Substitutions in a minibinder against a Pseudomonas syringae relaxosome component

The target is a relaxosome component from the Pseudomonas syringae group, and the sequence used may represent a single domain of the protein.

Target sequence: MKNADTSGKKVHIIRFRLTQDEMAQFDDMIKRAGCSVSDFFRKLILNQLPVFREFTGFKRRIVFIVNKAGNNISQLAYIAKAASDRGIITDSVRDKWYETLMVIESILLAGIDHAD

Starting binder sequence: SDEDEEEIVVAIESEGEVMKKVIKRIEKKYNQALLVLELLEELDDDDDEELQKLIKKTKVIIKLYKKLLRAAIKELEDDDDDDDDDDD

The predicted pose of the binder on its target:
């Protein structure tokens, strides 16, 4: 049964097998990343940049910011373009826009270590 | 865990390739934030207080993306680029 609303939850299971040689290609990278096997492959599928243990703390933070901020500003650019083309902005779109900007600001400020 | 049983072939990235992609992604986001600001200013109505809040916040975010871009570039060039501090 798959009729439930599961927005944001991990509800899909993917199973696969790797040969010993295939898995060996990833063993070192997973160790260097310091995360679970499932987390590592999920990031690869989602096209997120990996963070390796040898990264400096600042490099690690920059990559985290980039992965976390993701598509948020791209979504705003798309909404802004649509609004400009139609000349219509609703209150709900404005509220969503402001909330998204605040999320982006929060991620960037938390990651950059100095606010000014 | 039991999610790991299917074969997946993906491109593997070195540390240096990750930082170059980081810079490209930040640059793209910075340019998109500039586009957002431009489009908001086209909609500008001096009496629309909520629109002015959006514009102000977008300007803050542009500054933060610019800071992040400079920081990422410096981290990539860290190992052999001590001539830039020379400043003619």
């Amino acid at each position: 049964m798959k009729n439930a609303d599961t927005s944001g939850k991990k509800v899909h299971i993917i199973r696969f097998r790797l040969t010993q040689d295939e898995m060996a290609q990833f063993d070192d990278m997973i160790k260097r990343a310091g995360c679970s096997v499932s987390d590592f492959f999920r990031k690869l599928i989602l096209n997120q940049l990996p963070v390796f243990r040898e990264f400096t703390g600042f490099k690690r933070r920059i990559v985290f910011i980039v992965n976390k901020a993701g598509n948020n500003i791209s979504q705003l650019a798309y909404i802004a373009k649509a609004a400009s083309d139609r000349g219509i902005i609703t209150d709900s779109v404005r509220d969503k826009w402001y909330e998204t900007l605040m999320v982006i600001e929060s991620i960037l400020l938390a990651g950059i270590d100095h606010a000014d | 865990s039991d999610e790991d049983e299917e074969e997946i072939v993906v491109a593997i990235e070195s540390e240096g390739e990750v930082m170059k992609k980081v810079i490209k992604r930040i640059e793209k986001k910075y340019n998109q934030a500039l586009l957002v600001l431009e489009l908001l200013e086209e909609l500008d109505d001096d009496d629309d207080e909520e629109l002015q809040k959006l514009i102000k916040k977008t300007k803050v975010i542009i500054k933060l993306y610019k800071k992040l871009l400079r920081a990422a570039i410096k981290e990539l060039e860290d190992d052999d680029d001590d001539d830039d501090d020379d400043d003619d």

The site is a largely helical, hydrophobic surface running from target Leu49, Phe55 and Phe58, past Ile62, Val66 and Ile73, to Trp97, Leu108 and Ile112, with charged residues such as Lys59, Arg94 and Glu105 alongside. The 88-residue binder lays two helices against it. All structures and effects on binding are computed estimates that have not been tested experimentally. Each design makes substitutions in the incumbent, the best binder so far, and is compared with it.

Design 1. Val36Ile, in the first helix, leaves predicted affinity about the same. Valine rests against target Leu76, Ala77 and Trp97; isoleucine keeps these partners and also reaches Ile73. The patch appears to accommodate an extra methyl group without rewarding it, and the starting binder remains the incumbent.

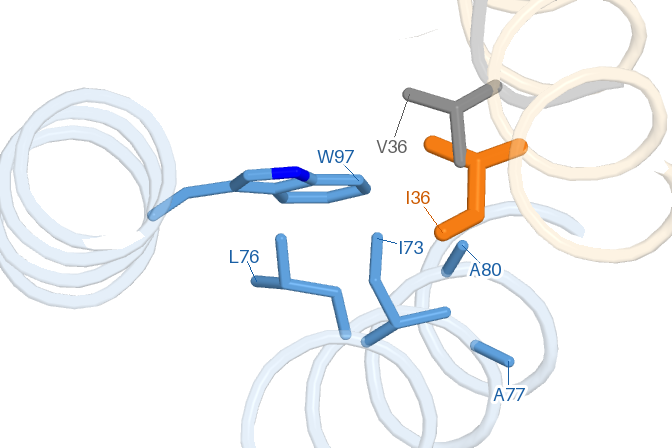
Val36Ile beside target Ile73, Leu76, Ala77 and Trp97, with the old side chain gray, the new one orange and target residues blue. These views use one predicted model apiece and draw its polar contacts as dashes; a bond that most other predictions lack is treated as absent in the text.

Design 2. Glu3Asp, Leu54Lys and Leu68Ala together are predicted to weaken binding greatly, and the complex cannot be modeled reliably. In the incumbent, loop residue 3 has no stable target contact, while in the second helix Leu54 meets target Trp97, Tyr98 and Leu101, and Leu68 meets Ile62, Ile65 and Ile112. Burying a charge in the first patch or leaving a gap in the second could explain the loss, but the effects are not separated. The set is discarded.

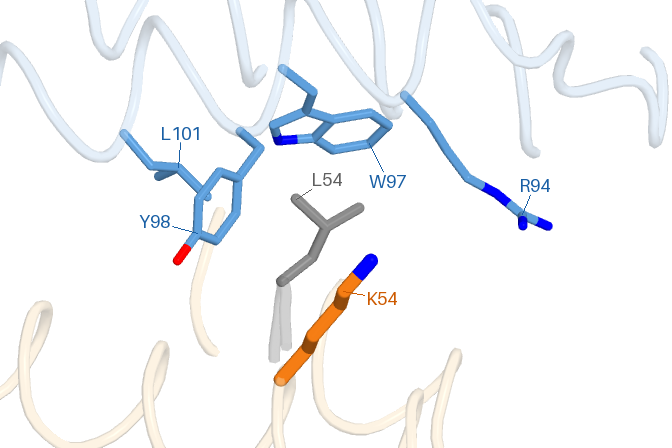
Leu54Lys, laid onto the incumbent's pose, near target Arg94, Trp97, Tyr98 and Leu101.

Design 3. With Lys29Gln, in the first helix, computed binding goes up sharply. Lysine hydrogen-bonds to target Ser74 and the Gly70 backbone and touches Ile73. Glutamine instead bonds to the Val66 backbone and lies against Gly70 and Ile73. A neutral amide probably suits this close approach to the target helix because it can hydrogen-bond without the cost of stripping water from a charge. This design becomes the incumbent.

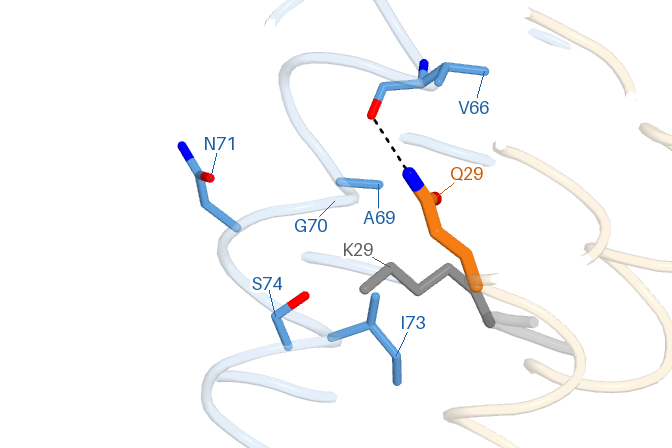
Lys29Gln with target Val66, Gly70, Ile73 and Ser74.

Design 4. Predicted affinity decreases steeply with Gln32Ala, Leu64Ile and Lys67Leu. In the first helix, Ala32 loses glutamine's hydrogen bond to target Ser74 and only grazes Ile73. In the second, Ile64 retains target Leu108 and Ile112 but loses Glu105 and Leu109, and Leu67 gives up lysine's faint contact with Ile112. Thinner packing on both helices is a plausible cause, though no single substitution can be blamed. None is kept.

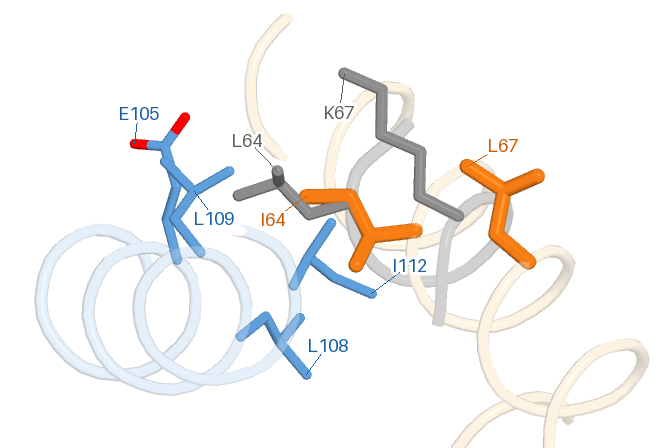
Leu64Ile and Lys67Leu with target Glu105, Leu108, Leu109 and Ile112.

Design 5. Leu54Met makes no appreciable difference to computed binding. Methionine contacts target Trp97, Tyr98 and Leu101 just as leucine does, suggesting that this aromatic patch accepts either nonpolar shape. The incumbent stands.

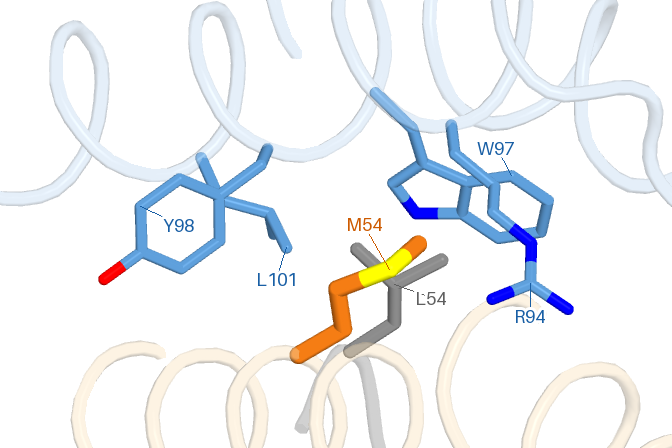
Leu54Met with target Trp97, Tyr98 and Leu101.

Design 6. Leu39Pro, in the first helix, is predicted to leave binding essentially unchanged. Leucine touches target Ala80 and Lys81, whereas proline touches Ala80 and Ser84. Proline usually destabilizes a helix, and the contacts do not explain why it is tolerated here. Leu39 is retained.

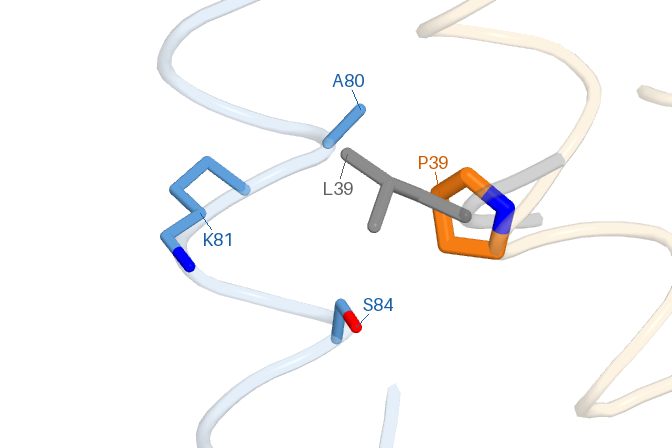
Leu39Pro with target Ala80, Lys81 and Ser84.

Design 7. Val36Ile, now in the presence of binder Gln29, gives much the same predicted affinity as the incumbent. Isoleucine exchanges valine's contact with target Ala80 for one with Ile73, keeping Leu76, Ala77 and Trp97. The trade appears even and is not adopted.

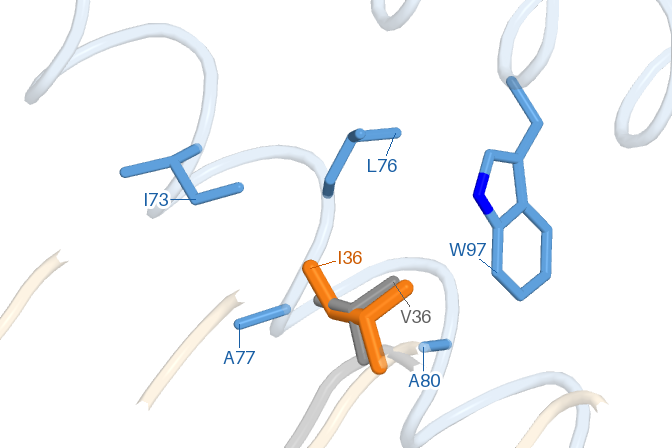
Val36Ile with target Ile73, Leu76, Ala77, Ala80 and Trp97.

Design 8. Leu51Ile, Glu75Arg and Asp84Glu together are predicted to strengthen binding. In the second helix, Ile51 settles against target Ile89, which leucine only brushes, and Arg75 lies against target Phe58, as glutamate does. Loop residue 84 has no stable contact in either form. Elsewhere, binder Val22 gains target Ile62, and binder Gln29 adds a hydrogen bond to the target's Gly70 backbone. Closer packing at 51 or a cation beside an aromatic ring at 75 may help, but neither is isolated. All three substitutions pass into the new incumbent.

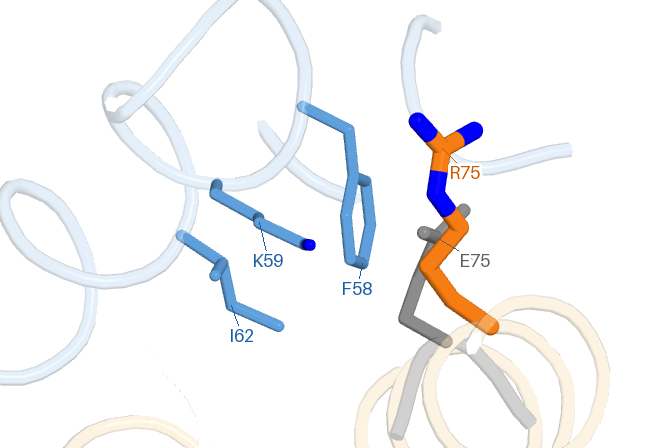
Glu75Arg with target Phe58, Lys59 and Ile62.

Design 9. When Val36Ile is made in this incumbent, computed binding holds level. Isoleucine keeps all of valine's partners, target Leu76, Ala77, Ala80 and Trp97, and adds Ile73. Even an added contact with nothing given up brings no evident benefit, so Val36 stays.

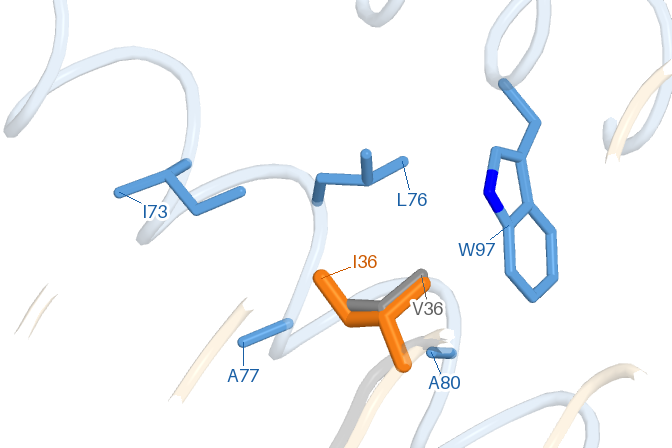
Val36Ile among target Ile73, Leu76, Ala77, Ala80 and Trp97.

Design 10. Computed binding goes down drastically with Ala11Thr, Leu64Val and Tyr65Leu, and no dependable binding arrangement emerges. In the incumbent, loop residue 11 has no stable contact, Leu64 spans target Glu105, Leu108, Leu109 and Ile112, and Tyr65 covers Ile104 and Leu108. Shrinking two neighbors in the second helix may undermine its seat on this hydrophobic face. As in design 4, position 64 receives a β-branched residue, which packs differently and favors helices less than leucine, but its own share is unknown. The set is dropped.

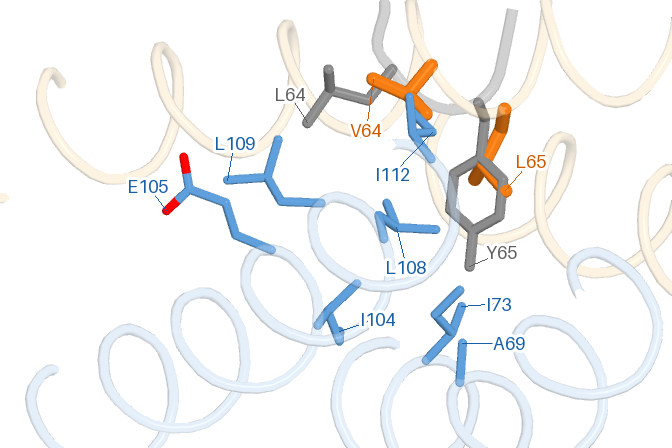
Leu64Val and Tyr65Leu with target Ile104, Glu105, Leu108, Leu109 and Ile112.

Design 11. Predicted affinity hardly moves with Val18Ile, in the first helix. Valine touches target Pro50, Phe52 and Phe55, and isoleucine keeps Pro50 and Phe55. Either branched hydrophobic residue seems adequate here, and the incumbent is unchanged.

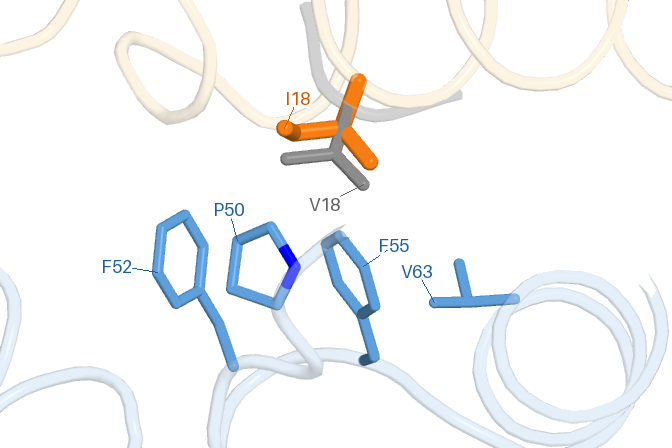
Val18Ile with target Pro50, Phe52 and Phe55.

Design 12. Arg25His, Ile26Val and Gln29Leu, all in the first helix, are predicted to weaken binding severely, leaving the binder's placement uncertain. In the incumbent, Arg25 hydrogen-bonds to the side chain and backbone of target Asn47 and lies along Leu49 and Val66. Ile26 also touches target Val66, and Gln29 bonds to the Val66 and Gly70 backbone. Histidine lacks arginine's reach, valine is smaller than isoleucine, and leucine's side chain cannot hydrogen-bond, so the cluster probably loses both polar anchoring and packing. None is carried forward.

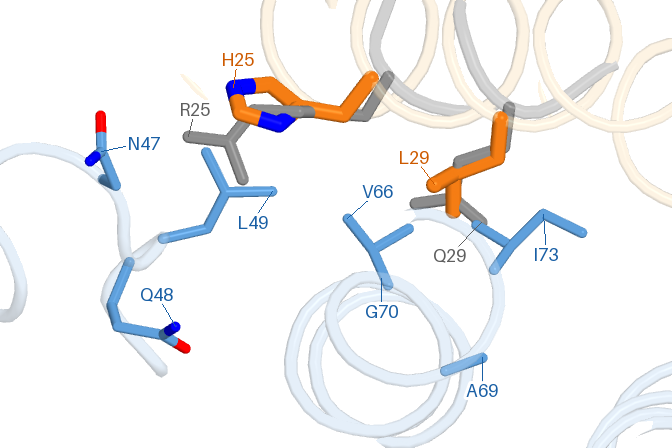
Arg25His and Gln29Leu with target Asn47, Leu49, Val66, Gly70 and Ile73.

Design 13. With Tyr65Gln, predicted affinity decreases. Tyrosine rests on target Ile104 and Leu108, whereas glutamine only skims Ile73 and Leu108. A smaller, polar side chain probably covers this nonpolar surface less well than a broad ring, a reading consistent with design 10. Tyr65 is retained.

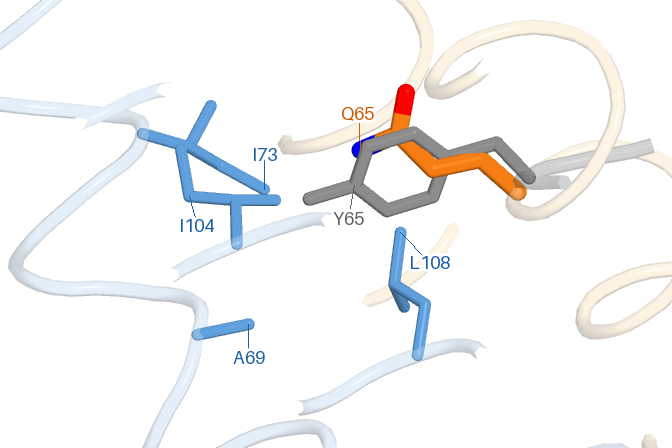
Tyr65Gln with target Ile73, Ile104 and Leu108.

Design 14. Glu15Asn, in the first helix, has little effect on computed binding. Glutamate forms a salt bridge with target Lys59 and touches Phe55; asparagine gives up Lys59 and touches Phe52 and Phe55. The salt bridge thus appears dispensable, or its loss is offset by the new contact. The incumbent stands.

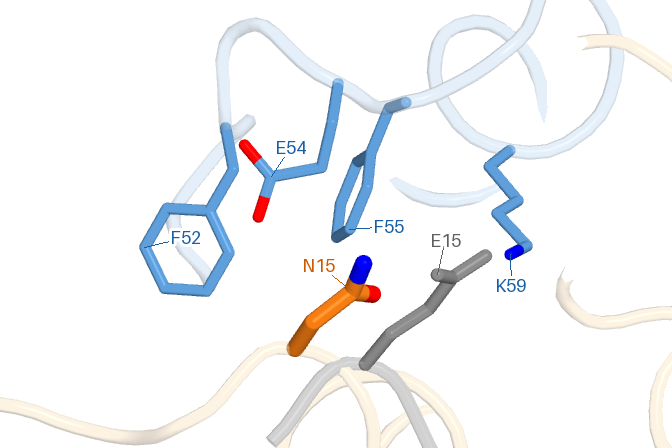
Glu15Asn with target Phe52, Phe55 and Lys59.

Design 15. Val22Ile, Leu35Phe and Leu54Met together leave predicted affinity roughly where it is. In the first helix, Ile22 keeps target Ile62 and trades Leu49 for Val63, while Phe35 reaches target Lys81 from a position previously without stable contact. Met54 adds target Leu101 to Trp97 and Tyr98. The larger nonpolar side chains seem to fit without net advantage, in line with design 5, and are not kept.

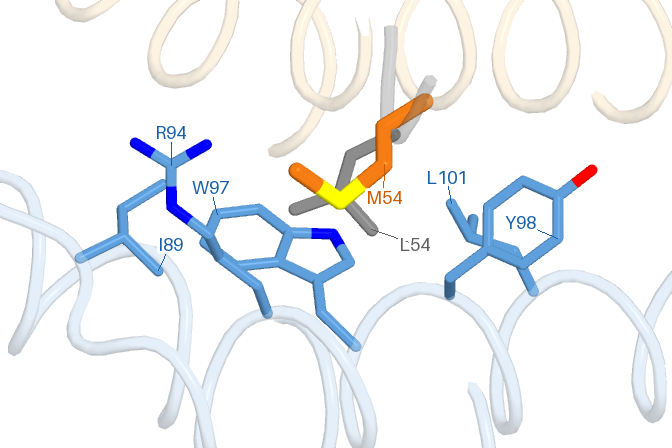
Leu54Met with target Trp97, Tyr98 and Leu101.

Design 16. Computed binding stays about level with Val10Leu, Gln32Leu and Leu68Ala. Loop residue 10 loses its contact with target Phe26 and its backbone hydrogen bond to Gln25. Leu32 keeps target Ile73 without the bond to Ser74, and Ala68 keeps Ile112 but loses Ile62. Barring compensation, these lost contacts matter little. This shifts suspicion in design 2 toward Leu54Lys and suggests that the missing Ser74 bond alone does not explain design 4. The incumbent remains.

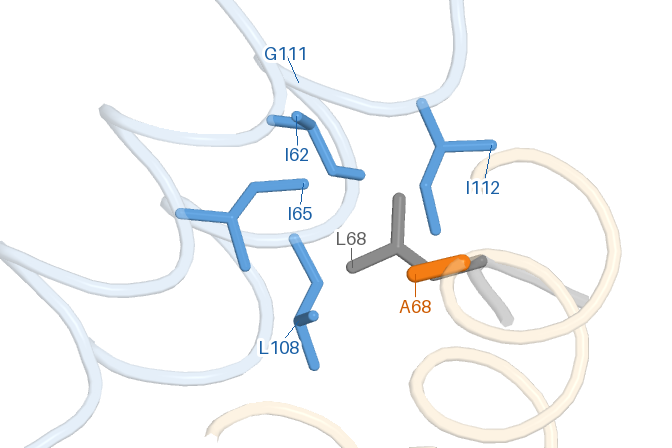
Leu68Ala with target Ile62, Ile65, Leu108 and Ile112.

Design 17. Glu7Arg, Glu50Ser and Leu68Ile are predicted neither to strengthen nor to weaken binding appreciably. Loop residue 7 has no stable contact before or after. In the second helix, Ser50 replaces glutamate's salt bridge to target Arg94 with a hydrogen bond, and Ile68 exchanges target Ile62 for Ile65 and Leu108 while keeping Ile112. Both helical positions appear permissive, and the set is not adopted.

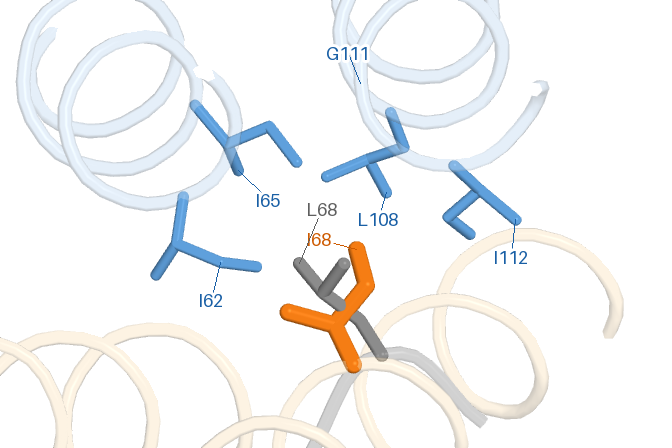
Leu68Ile with target Ile62, Ile65, Leu108 and Ile112.

Design 18. Computed binding goes down with Thr58Leu, in the second helix. Threonine makes only marginal contact with target Leu101, whereas leucine presses against it. Binder Leu54 and Ile61 also gain target Leu101, but binder Ile51 loses Ile89. The added bulk may shift the helix unfavorably, although the contacts alone do not account for the decline. Thr58 stays.

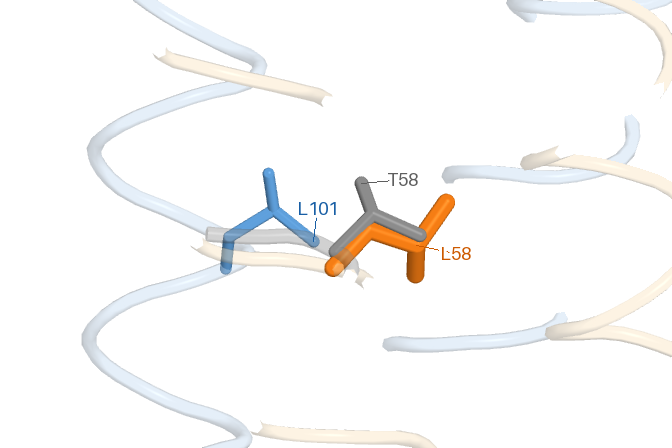
Thr58Leu with target Leu101.

Design 19. Lys21Ile, Thr58Leu and Arg75Trp bring a large decrease in predicted affinity. In the first helix, Ile21 touches target Leu46 in place of lysine's partner Leu49. Leu58 again meets target Leu101, and Trp75 lies against target Phe58, as arginine does. Binder Gln29 loses its bond to the target's Gly70 backbone, though designs 16 and 17 tolerate that. The loss exceeds that of Thr58Leu alone, suggesting that replacing one or both positive side chains with hydrophobic ones adds a penalty. The set is discarded.

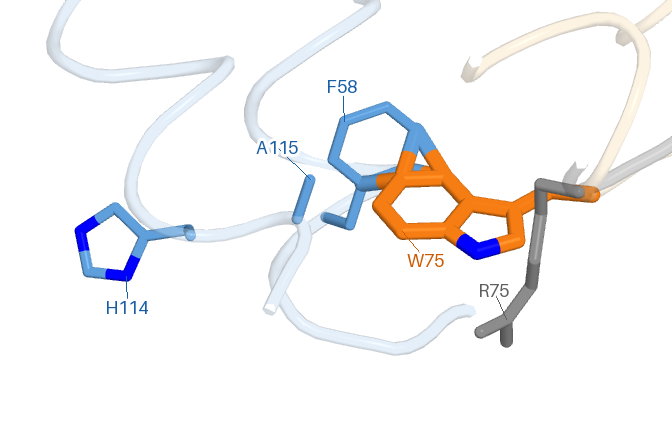
Arg75Trp with target Phe58, His114 and Ala115.

The best binder overall is design 8, which carries Lys29Gln, Leu51Ile, Glu75Arg and Asp84Glu. It is predicted to bind far more strongly than the starting binder, and its interface is modeled with confidence.

Final binder sequence: SDEDEEEIVVAIESEGEVMKKVIKRIEKQYNQALLVLELLEELDDDDDEEIQKLIKKTKVIIKLYKKLLRAAIKRLEDDDDDDEDDDD

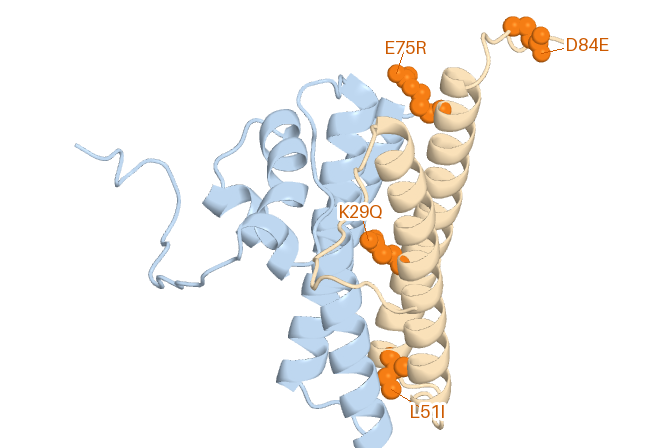
The final complex, with the target pale blue, the binder pale orange and side chains that differ from the start as orange spheres.

Against this target, the predictions favor two helices with closely fitted nonpolar side chains and well-placed hydrogen-bond donors. On the binder's first helix, the clearest preference is for neutral glutamine over lysine at 29, bonding to the backbone of target Val66 and Gly70. Arg25, reaching target Asn47, and Ile26, against Val66, appear worth preserving with it, although they are tested only as a group. Valine or isoleucine serves at 18 and 36.

On the second helix, the predictions favor leucine or methionine at 54 against target Trp97 and Tyr98, and tyrosine at 65 over target Ile104 and Leu108. With evidence only from combined substitutions, they also favor Leu64 against target Leu108, Leu109 and Ile112, Ile51 against Ile89, and Arg75 against Phe58. Binder positions 15, 39, 50 and 68 appear more forgiving.

The predictions argue against glutamine at binder position 65 and leucine at 58 and, less certainly, against lysine at 54, β-branched residues at 64, and hydrophobic replacements at 21 and 75 together. Adding hydrophobic contact does not in itself raise predicted affinity at this site.